Client: What is the target?

Consultant: A surface-adhesin E family protein from Brevundimonas, possibly just one domain of it. The site combines strands, helices and nearby loops.

Client: I have a 93-residue minibinder to start from.

The target reads: MLKSMFVGAAALMLSAGAAAAGEWEAIAISDNAVMAVDWQSMRINGSMRRINTALVAVEPEPGQFDWATSLLDVDCSRPRYRTIQSSFYFIDGSSASDDFIGDDSWTDINSGSLMEDMRSEVCAASAGKEGYFDDPQTFAINARRVMLEAQ

The binder reads: SRRKVIGLAIAAAARSLKNVKKAIAILKQLAEALEEEVEDEEDEEDKEELEVHVEGLRKKIEAMENGEEDKEVLQRKIERLAEETARIMRRRR

Here is the predicted structure of the unmutated complex.
């Protein structure tokens, strides 16, 4: 389930050699996952927004990824997104599986979903919004701890 | 760092509104982290401001745990508490 939510292109932020620290903020929460976006990465082109996101698995099955990043296009004029690339990691930052590369196809967003919460936040955000974490691995470590302690 | 964890707890509480019990548990973690922040604050005026906020937060958490308010009322209170805390922490940034 978590892998299929991020069926998409790896964020190239690691391969691109980040020029600036990220601005990661949690924007959607479920019982077993936390989703964040990197506000520093957001690019606005008309009604479309391109942004790096992260998904943190609170209690993954053994051998499954601990956290993943995805570069998404979010359509603010109708409820859909597409994944450009995703990368999957263990908690220590090592790769958990091959990257996913998208095919430019759009995925509809259902109302009441985690992705709708993400779209709502992304489409309402101003340029230059700030987050709380400068990298997704540190975000993932802390998000998991907070969620586990809340059980 | 503790300030980053505080920011995460604020966001997590505000976004856990569908599960009020979990949101309240996260607010408790937030209160604990803020109490540690108070102890480390060297500016007496800033320390007093944060102490007052934490005391208010603790009282509101206890009231929500002991009360019988309906879910929608609790959701609005939790959201307001998270927003108020975020404003205070942004000023100290």
């Amino acid at each position: 389930m978590l892998k299929s939510m991020f069926v998409g292109a790896a964020a190239l932020m690691l391969s691109a050699g980040a020029a600036a620290a990220g601005e990661w903020e949690a924007i959607a929460i479920s019982d077993n996952a936390v989703m964040a976006v990197d506000w520093q990465s957001m690019r606005i082109n008309g009604s479309m927004r391109r942004i790096n996101t992260a998904l943190v698995a609170v209690e993954p099955e053994p051998g499954q990824f601990d956290w993943a990043t995805s570069l998404l296009d979010v359509d603010c004029s109708r409820p859909r997104y597409r994944t450009i690339q995703s990368s999957f990691y263990f908690i220590d930052g090592s790769s958990a599986s091959d990257d996913f590369i998208g095919d430019d196809s759009w995925t509809d967003i259902n109302s009441g979903s985690l992705m709708e919460d993400m779209r709502s936040e992304v489409c309402a955000a101003s340029a230059g919004k700030e987050g709380y974490f400068d990298d997704p691995q540190t975000f993932a470590i802390n998000a998991r701890r907070v969620m586990l302690e809340a059980q | 760092s503790r300030r980053k964890v505080i920011g995460l707890a604020i966001a997590a509480a505000a976004r856990s509104l569908k599960n009020v019990k979990k949101a309240i548990a996260i607010l408790k973690q937030l209160a604990e982290a803020l109490e540690e922040e108070v102890e480390d604050e060297e500016d007496e005026e800033d320390k007093e401001e944060l102490e007052v906020h934490v005391e208010g937060l603790r009282k509101k958490i206890e009231a929500m745990e002991n009360g019988e308010e309906d879910k929608e009322v609790l959701q609005r209170k939790i959201e307001r508490l998270a927003e108020e805390t975020a404003r205070i922490m942004r000023r100290r940034r």

Consultant: All structures here are modeled, so every effect on binding is a prediction, not a measurement. The starting binder, our initial parent, has no reliable placement on the target.

Client: Will R15->F, in the binder's first helix, let it engage the target more strongly?

Consultant: No, about as strongly, the predictions say. Neither the charged nor the aromatic side chain yields a dependable pose, so there are no contacts to compare.

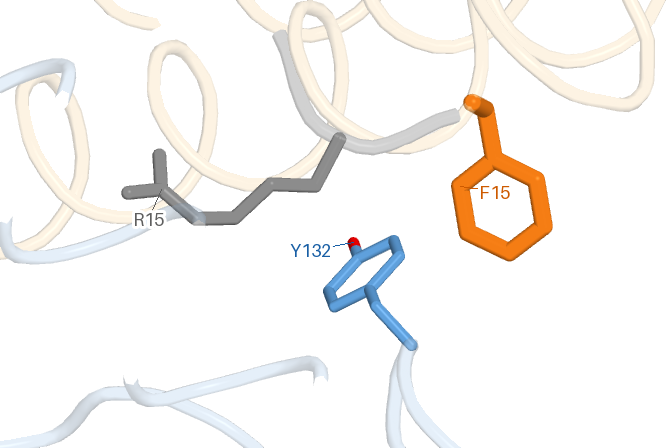
R15->F near target Y132, with the old side chain gray, the new one orange and target residues blue. Each close-up shows one of several predicted models, with close polar atoms joined by dashes; a bond that most other predictions lack is treated as absent in the text.

Client: Does K22->Y, in the second helix, improve recognition?

Consultant: No, predicted recognition worsens. The binder's placement stays uncertain, so contacts offer no explanation.

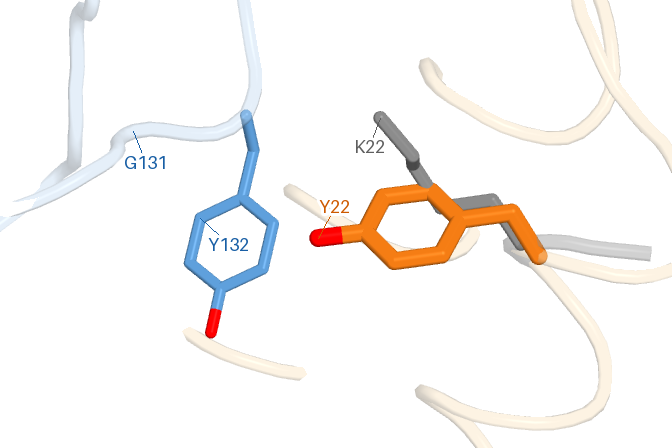
K22->Y with target G131 and Y132.

Client: Could you tell me whether R93->Q improves affinity?

Consultant: No, computed affinity drops. This removes a positive side chain from the binder's tail, but without a settled pose the cause is unclear.

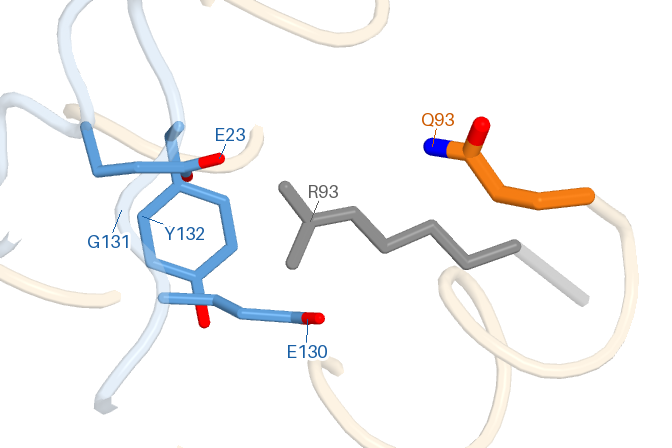
R93->Q with target E23, E130, G131 and Y132.

Client: Is G7->Q harmful or helpful?

Consultant: Very helpful, by the predictions. A credible pose appears, with Q7 lying against target Y132. Glutamine offers a surface that glycine lacks and probably steadies the first helix too. This design becomes the parent.

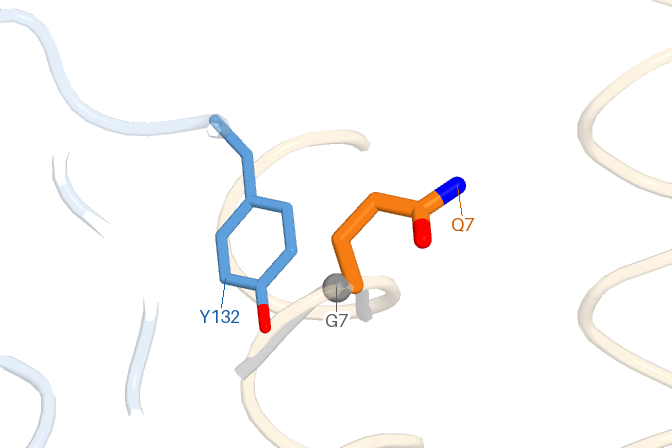
G7->Q with target Y132.

Client: Is A11->L something I'd regret ordering?

Consultant: Probably; modeled binding gets far worse. A11 just grazes target A26, and with leucine the pose becomes unreliable. The first helix may have little room here.

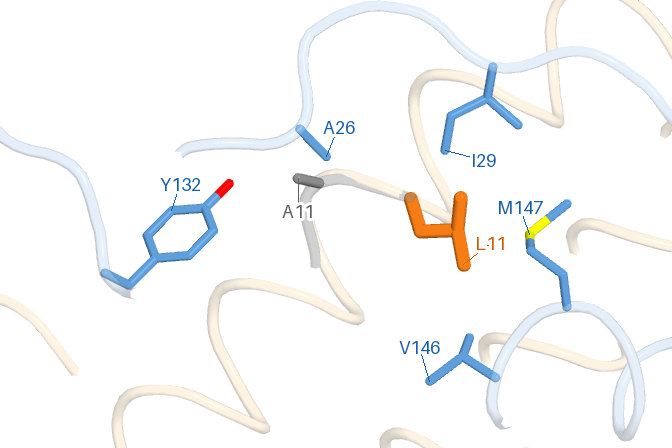
A11->L on the parent's pose, with target A26, I29, Y132, V146 and M147.

Client: Do Q7->F, K22->L and Q29->M together reduce affinity?

Consultant: Yes, they reduce predicted affinity. F7 still meets target Y132. L22 keeps lysine's contact with target M147 but loses its salt bridge and backbone hydrogen bond to D31. M29 rests on target V146 and E149, without glutamine's hydrogen bond to the V146 backbone. Binder K18 gains a salt bridge to target D117, while binder I26 leaves V146 and A150. Lost polar bonds may matter, but no single change can be blamed.

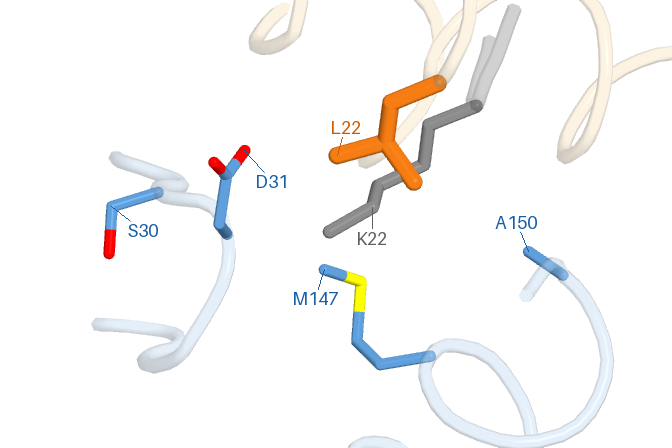
K22->L with target S30, D31, M147 and A150.

Client: Will Q7->E, R15->N and Q29->S strengthen engagement?

Consultant: No, it is expected to be much weaker, and no trustworthy pose remains. In the parent, R15 hydrogen-bonds to the backbone of target A26 and I27, lies against I27 and I29, and forms a salt bridge with E121. Asparagine lacks that reach and charge, though the other changes also disturb residues touching the target.

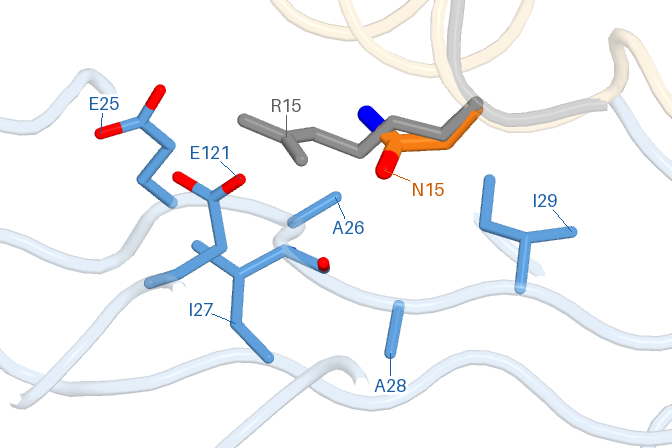
R15->N on the parent's pose, with target E25 through I29 and E121.

Client: Does K22->S improve recognition?

Consultant: No, modeled recognition worsens sharply, and the placement becomes doubtful. Serine is presumably too short to replace lysine against either target D31 or M147.

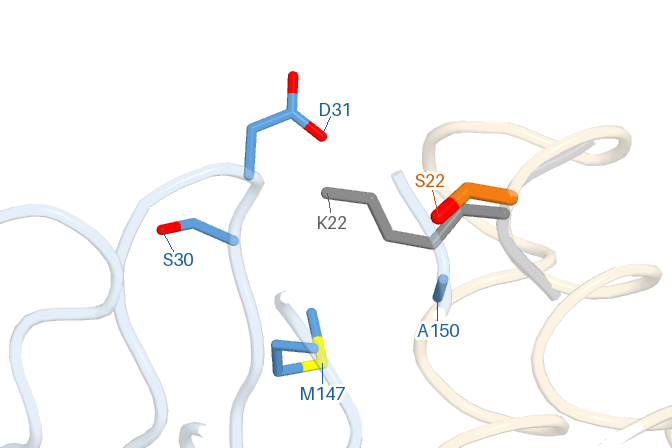
K22->S on the parent's pose, with target S30, D31, M147 and A150.

Client: I'd like to know whether Q29->N improves affinity.

Consultant: No, predicted affinity is about steady. The shorter amide leaves target V146 and hydrogen-bonds to the E149 backbone instead, perhaps a fair exchange. The parent keeps Q29.

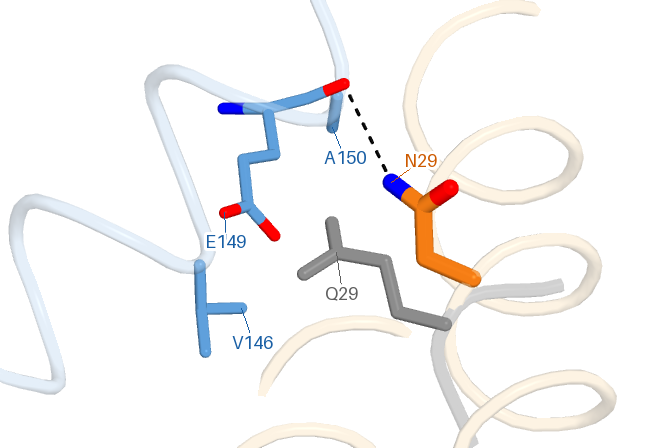
Q29->N with target V146, E149 and A150.

Client: Is K18->R, in a binder loop, harmful or helpful?

Consultant: Very harmful, in the model. Lysine only brushes target G112, and arginine finds no lasting contact. The pose shifts, costing binder K4 its salt bridge to target D134, R15 its bond to A26, and Q29 its packing on V146. Preserving charge is apparently not enough.

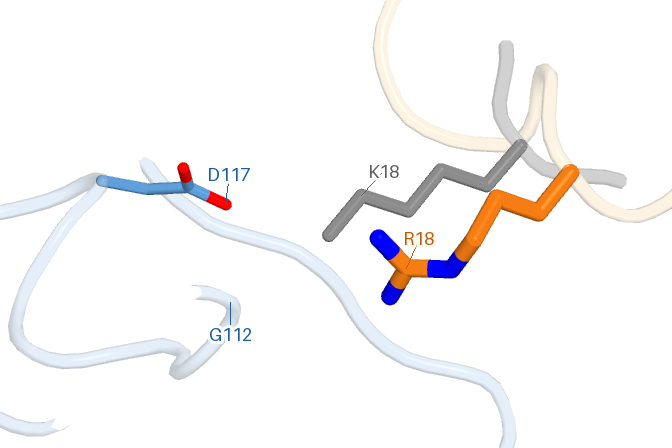
K18->R with target G112 and D117.

Client: Would I regret ordering E68->N?

Consultant: Probably; predicted binding is far worse. Neither residue at this loop position holds onto the target, yet the pose moves and binder R15 loses its bond to target A26. Any effect seems indirect, and the contacts leave its size unexplained.

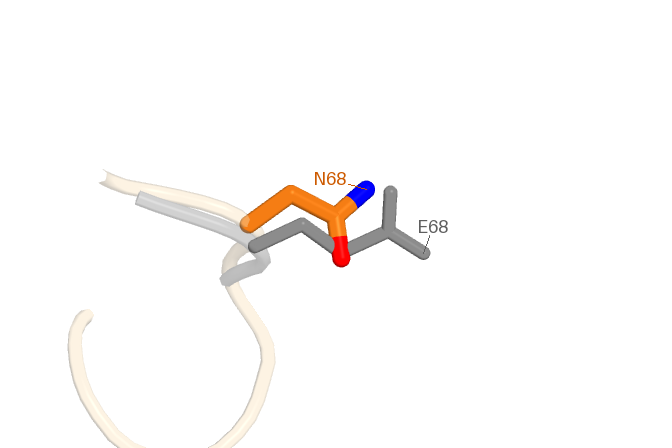
E68->N, with no target residue close enough to draw.

Client: Does K22->H reduce affinity?

Consultant: Yes, computed affinity falls steeply, with no convincing pose. Histidine is shorter, stiffer and mostly uncharged, so it may suit neither target D31 nor M147.

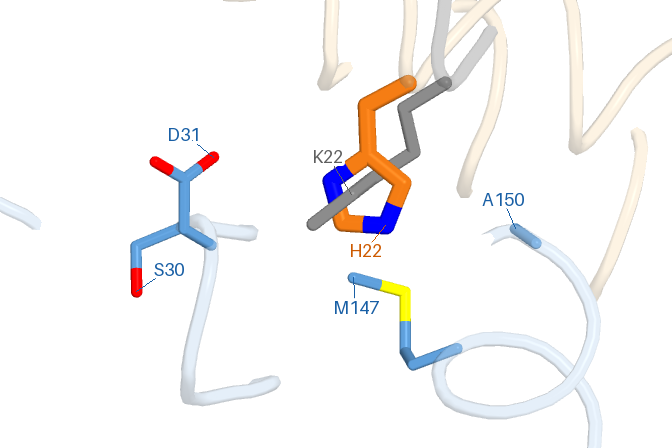
K22->H with target S30, D31, M147 and A150.

Client: Will Q7->I, A11->I and Q29->K make the binder engage more strongly?

Consultant: No, far less strongly, as modeled. It adopts a different pose. I7 meets target I29 instead of Y132, I11 contacts V34, F133, A143 and V146, and K29 has no stable partner. This fits the idea that bulk at position 11 disrupts the original seating, without isolating that change.

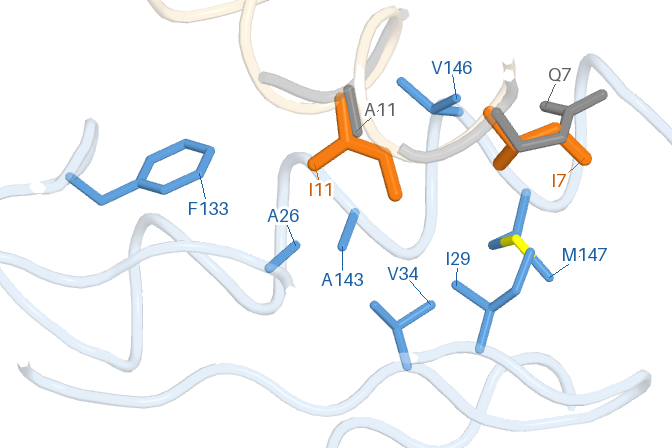
A11->I and Q7->I with target A26, I29, V34, F133, A143, V146 and M147.

Client: Does A12->L confer better recognition?

Consultant: Yes, predicted recognition improves greatly. Alanine scarcely reaches target I29, whereas leucine nestles against V34, V146 and M147, likely filling hydrophobic space between the target's strands and helix. Binder L8 moves from V146 to Y132, and K4 loses its D134 salt bridge. This is the new parent.

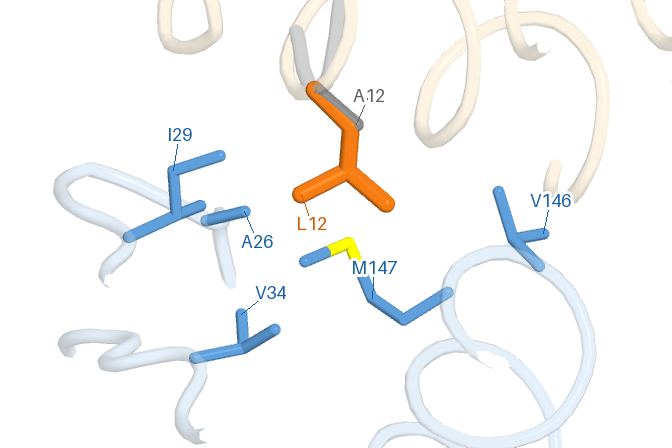
A12->L with target A26, I29, V34, V146 and M147.

Client: Can you tell me whether A25->G improves affinity?

Consultant: No, expected affinity drops. Removing the methyl group leaves only a glancing contact with target A150, and glycine may loosen the second helix. Binder L8 also loses target Y132, and K22 its D31 salt bridge.

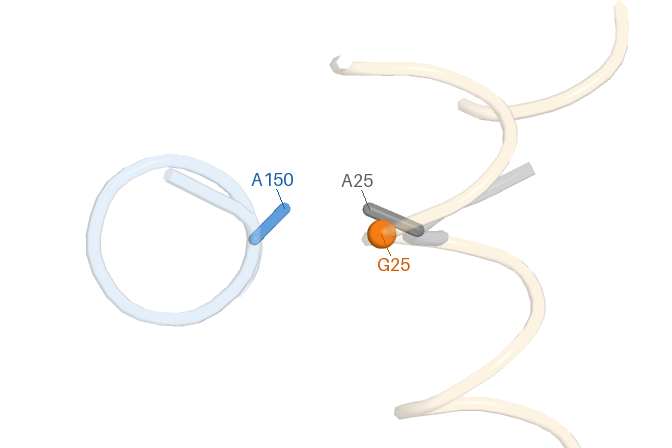
A25->G with target A150.

Client: Is I26->Y harmful or helpful?

Consultant: Strongly harmful, the predictions suggest. Tyrosine keeps isoleucine's contacts with target V146 and A150 and adds I29 and M147. But binder L12 trades V34 and M147 for I29, and L8 loses F139. The ring may crowd the first helix out of its seat.

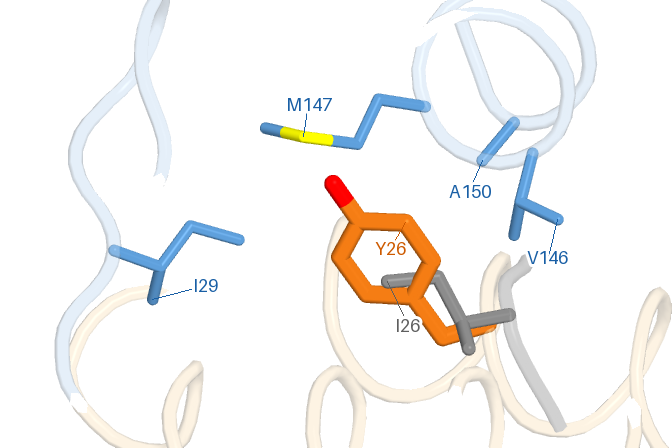
I26->Y with target I29, V146, M147 and A150.

Client: Would I regret ordering V5->I, I26->V and Q29->N together?

Consultant: Probably; computed binding is much worse, and the pose is no longer dependable. In the parent, V5 skims target F133, N142 and R145, while I26 and Q29 both lean on V146. Shortening that pair may undermine the second helix's hold. Q29->N alone is tolerated in an earlier parent, but the blame here can't be divided.

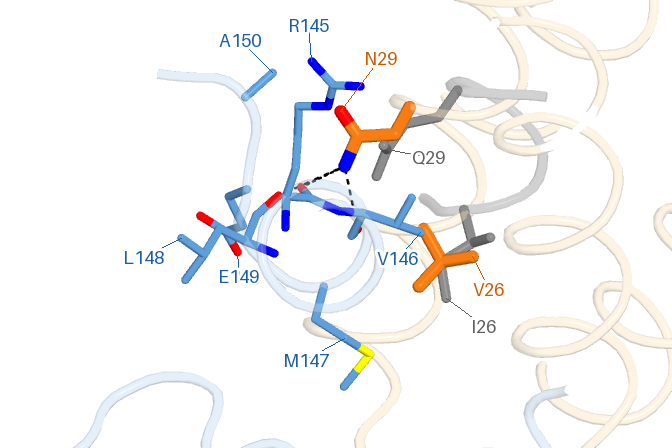
Q29->N and I26->V with target R145 through A150.

Client: Do K4->Y, K22->L and A25->G reduce affinity?

Consultant: No, they raise predicted affinity. Y4 keeps lysine's contacts with target Y132 and F133 and extends to T138 and N142. L22 gives up the D31 bonds but lies against target I29, M147 and Q151, while G25 hardly meets A150. Binder L8 returns from Y132 to V146, and L12 swaps V146 and M147 for A26 and I29. Broader nonpolar packing may explain the gain, but credit belongs to the combination, especially since A25->G alone is unfavorable. This design is carried forward.

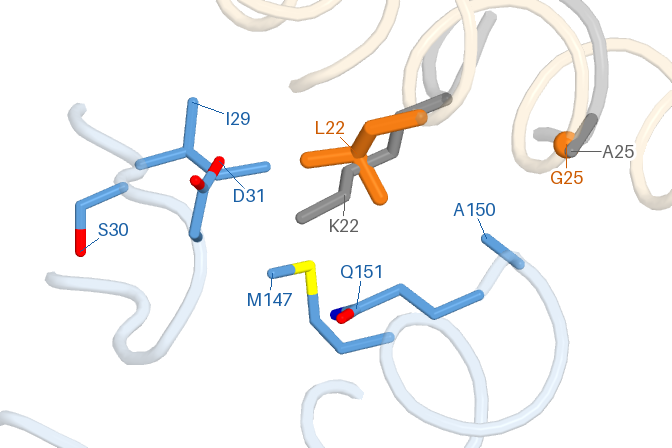
K22->L and A25->G with target I29, S30, D31, M147, A150 and Q151.

Client: Which design is best overall?

Consultant: That one, carrying K4->Y, G7->Q, A12->L, K22->L and A25->G. It is predicted to bind far better than the start, with a confidently modeled interface.

Its sequence is: SRRYVIQLAIALAARSLKNVKLAIGILKQLAEALEEEVEDEEDEEDKEELEVHVEGLRKKIEAMENGEEDKEVLQRKIERLAEETARIMRRRR

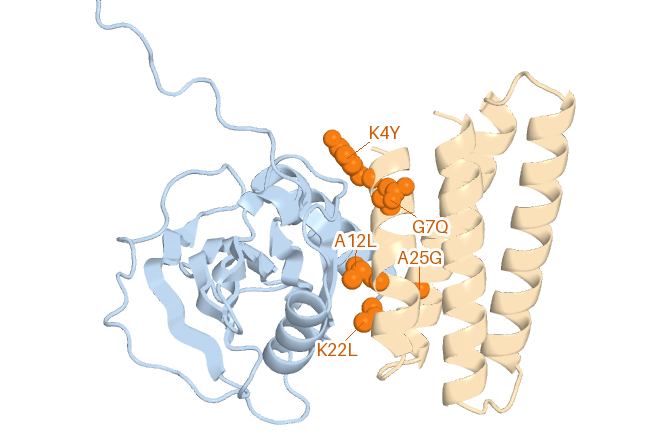
The final complex, with the target pale blue, the binder pale orange and changed side chains as orange spheres.

Client: So what does this target want from a binder?

Consultant: The predictions favor a hydrophobic center supplied by the binder's first helix: L8 against target F133, F139, A143 and V146, and L12 against A26, I29 and V34. Beside them, they favor a small A11, with Q7 and an aromatic Y4 along target Y132.

Polar groups secure the edges. Binder R15 reaches target E121 and the I27 backbone, N19 bonds to D31, and an amide at position 29 bonds to the target helix's backbone. Position 22 seems to need a side chain that can lie against target M147: lysine, or leucine in the final combination.

The predictions argue against bulk at binder position 11, tyrosine at 26, serine or histidine at 22, and glycine at 25 on its own. They also favor leaving loop residues K18 and E68 alone, although neither grips the target.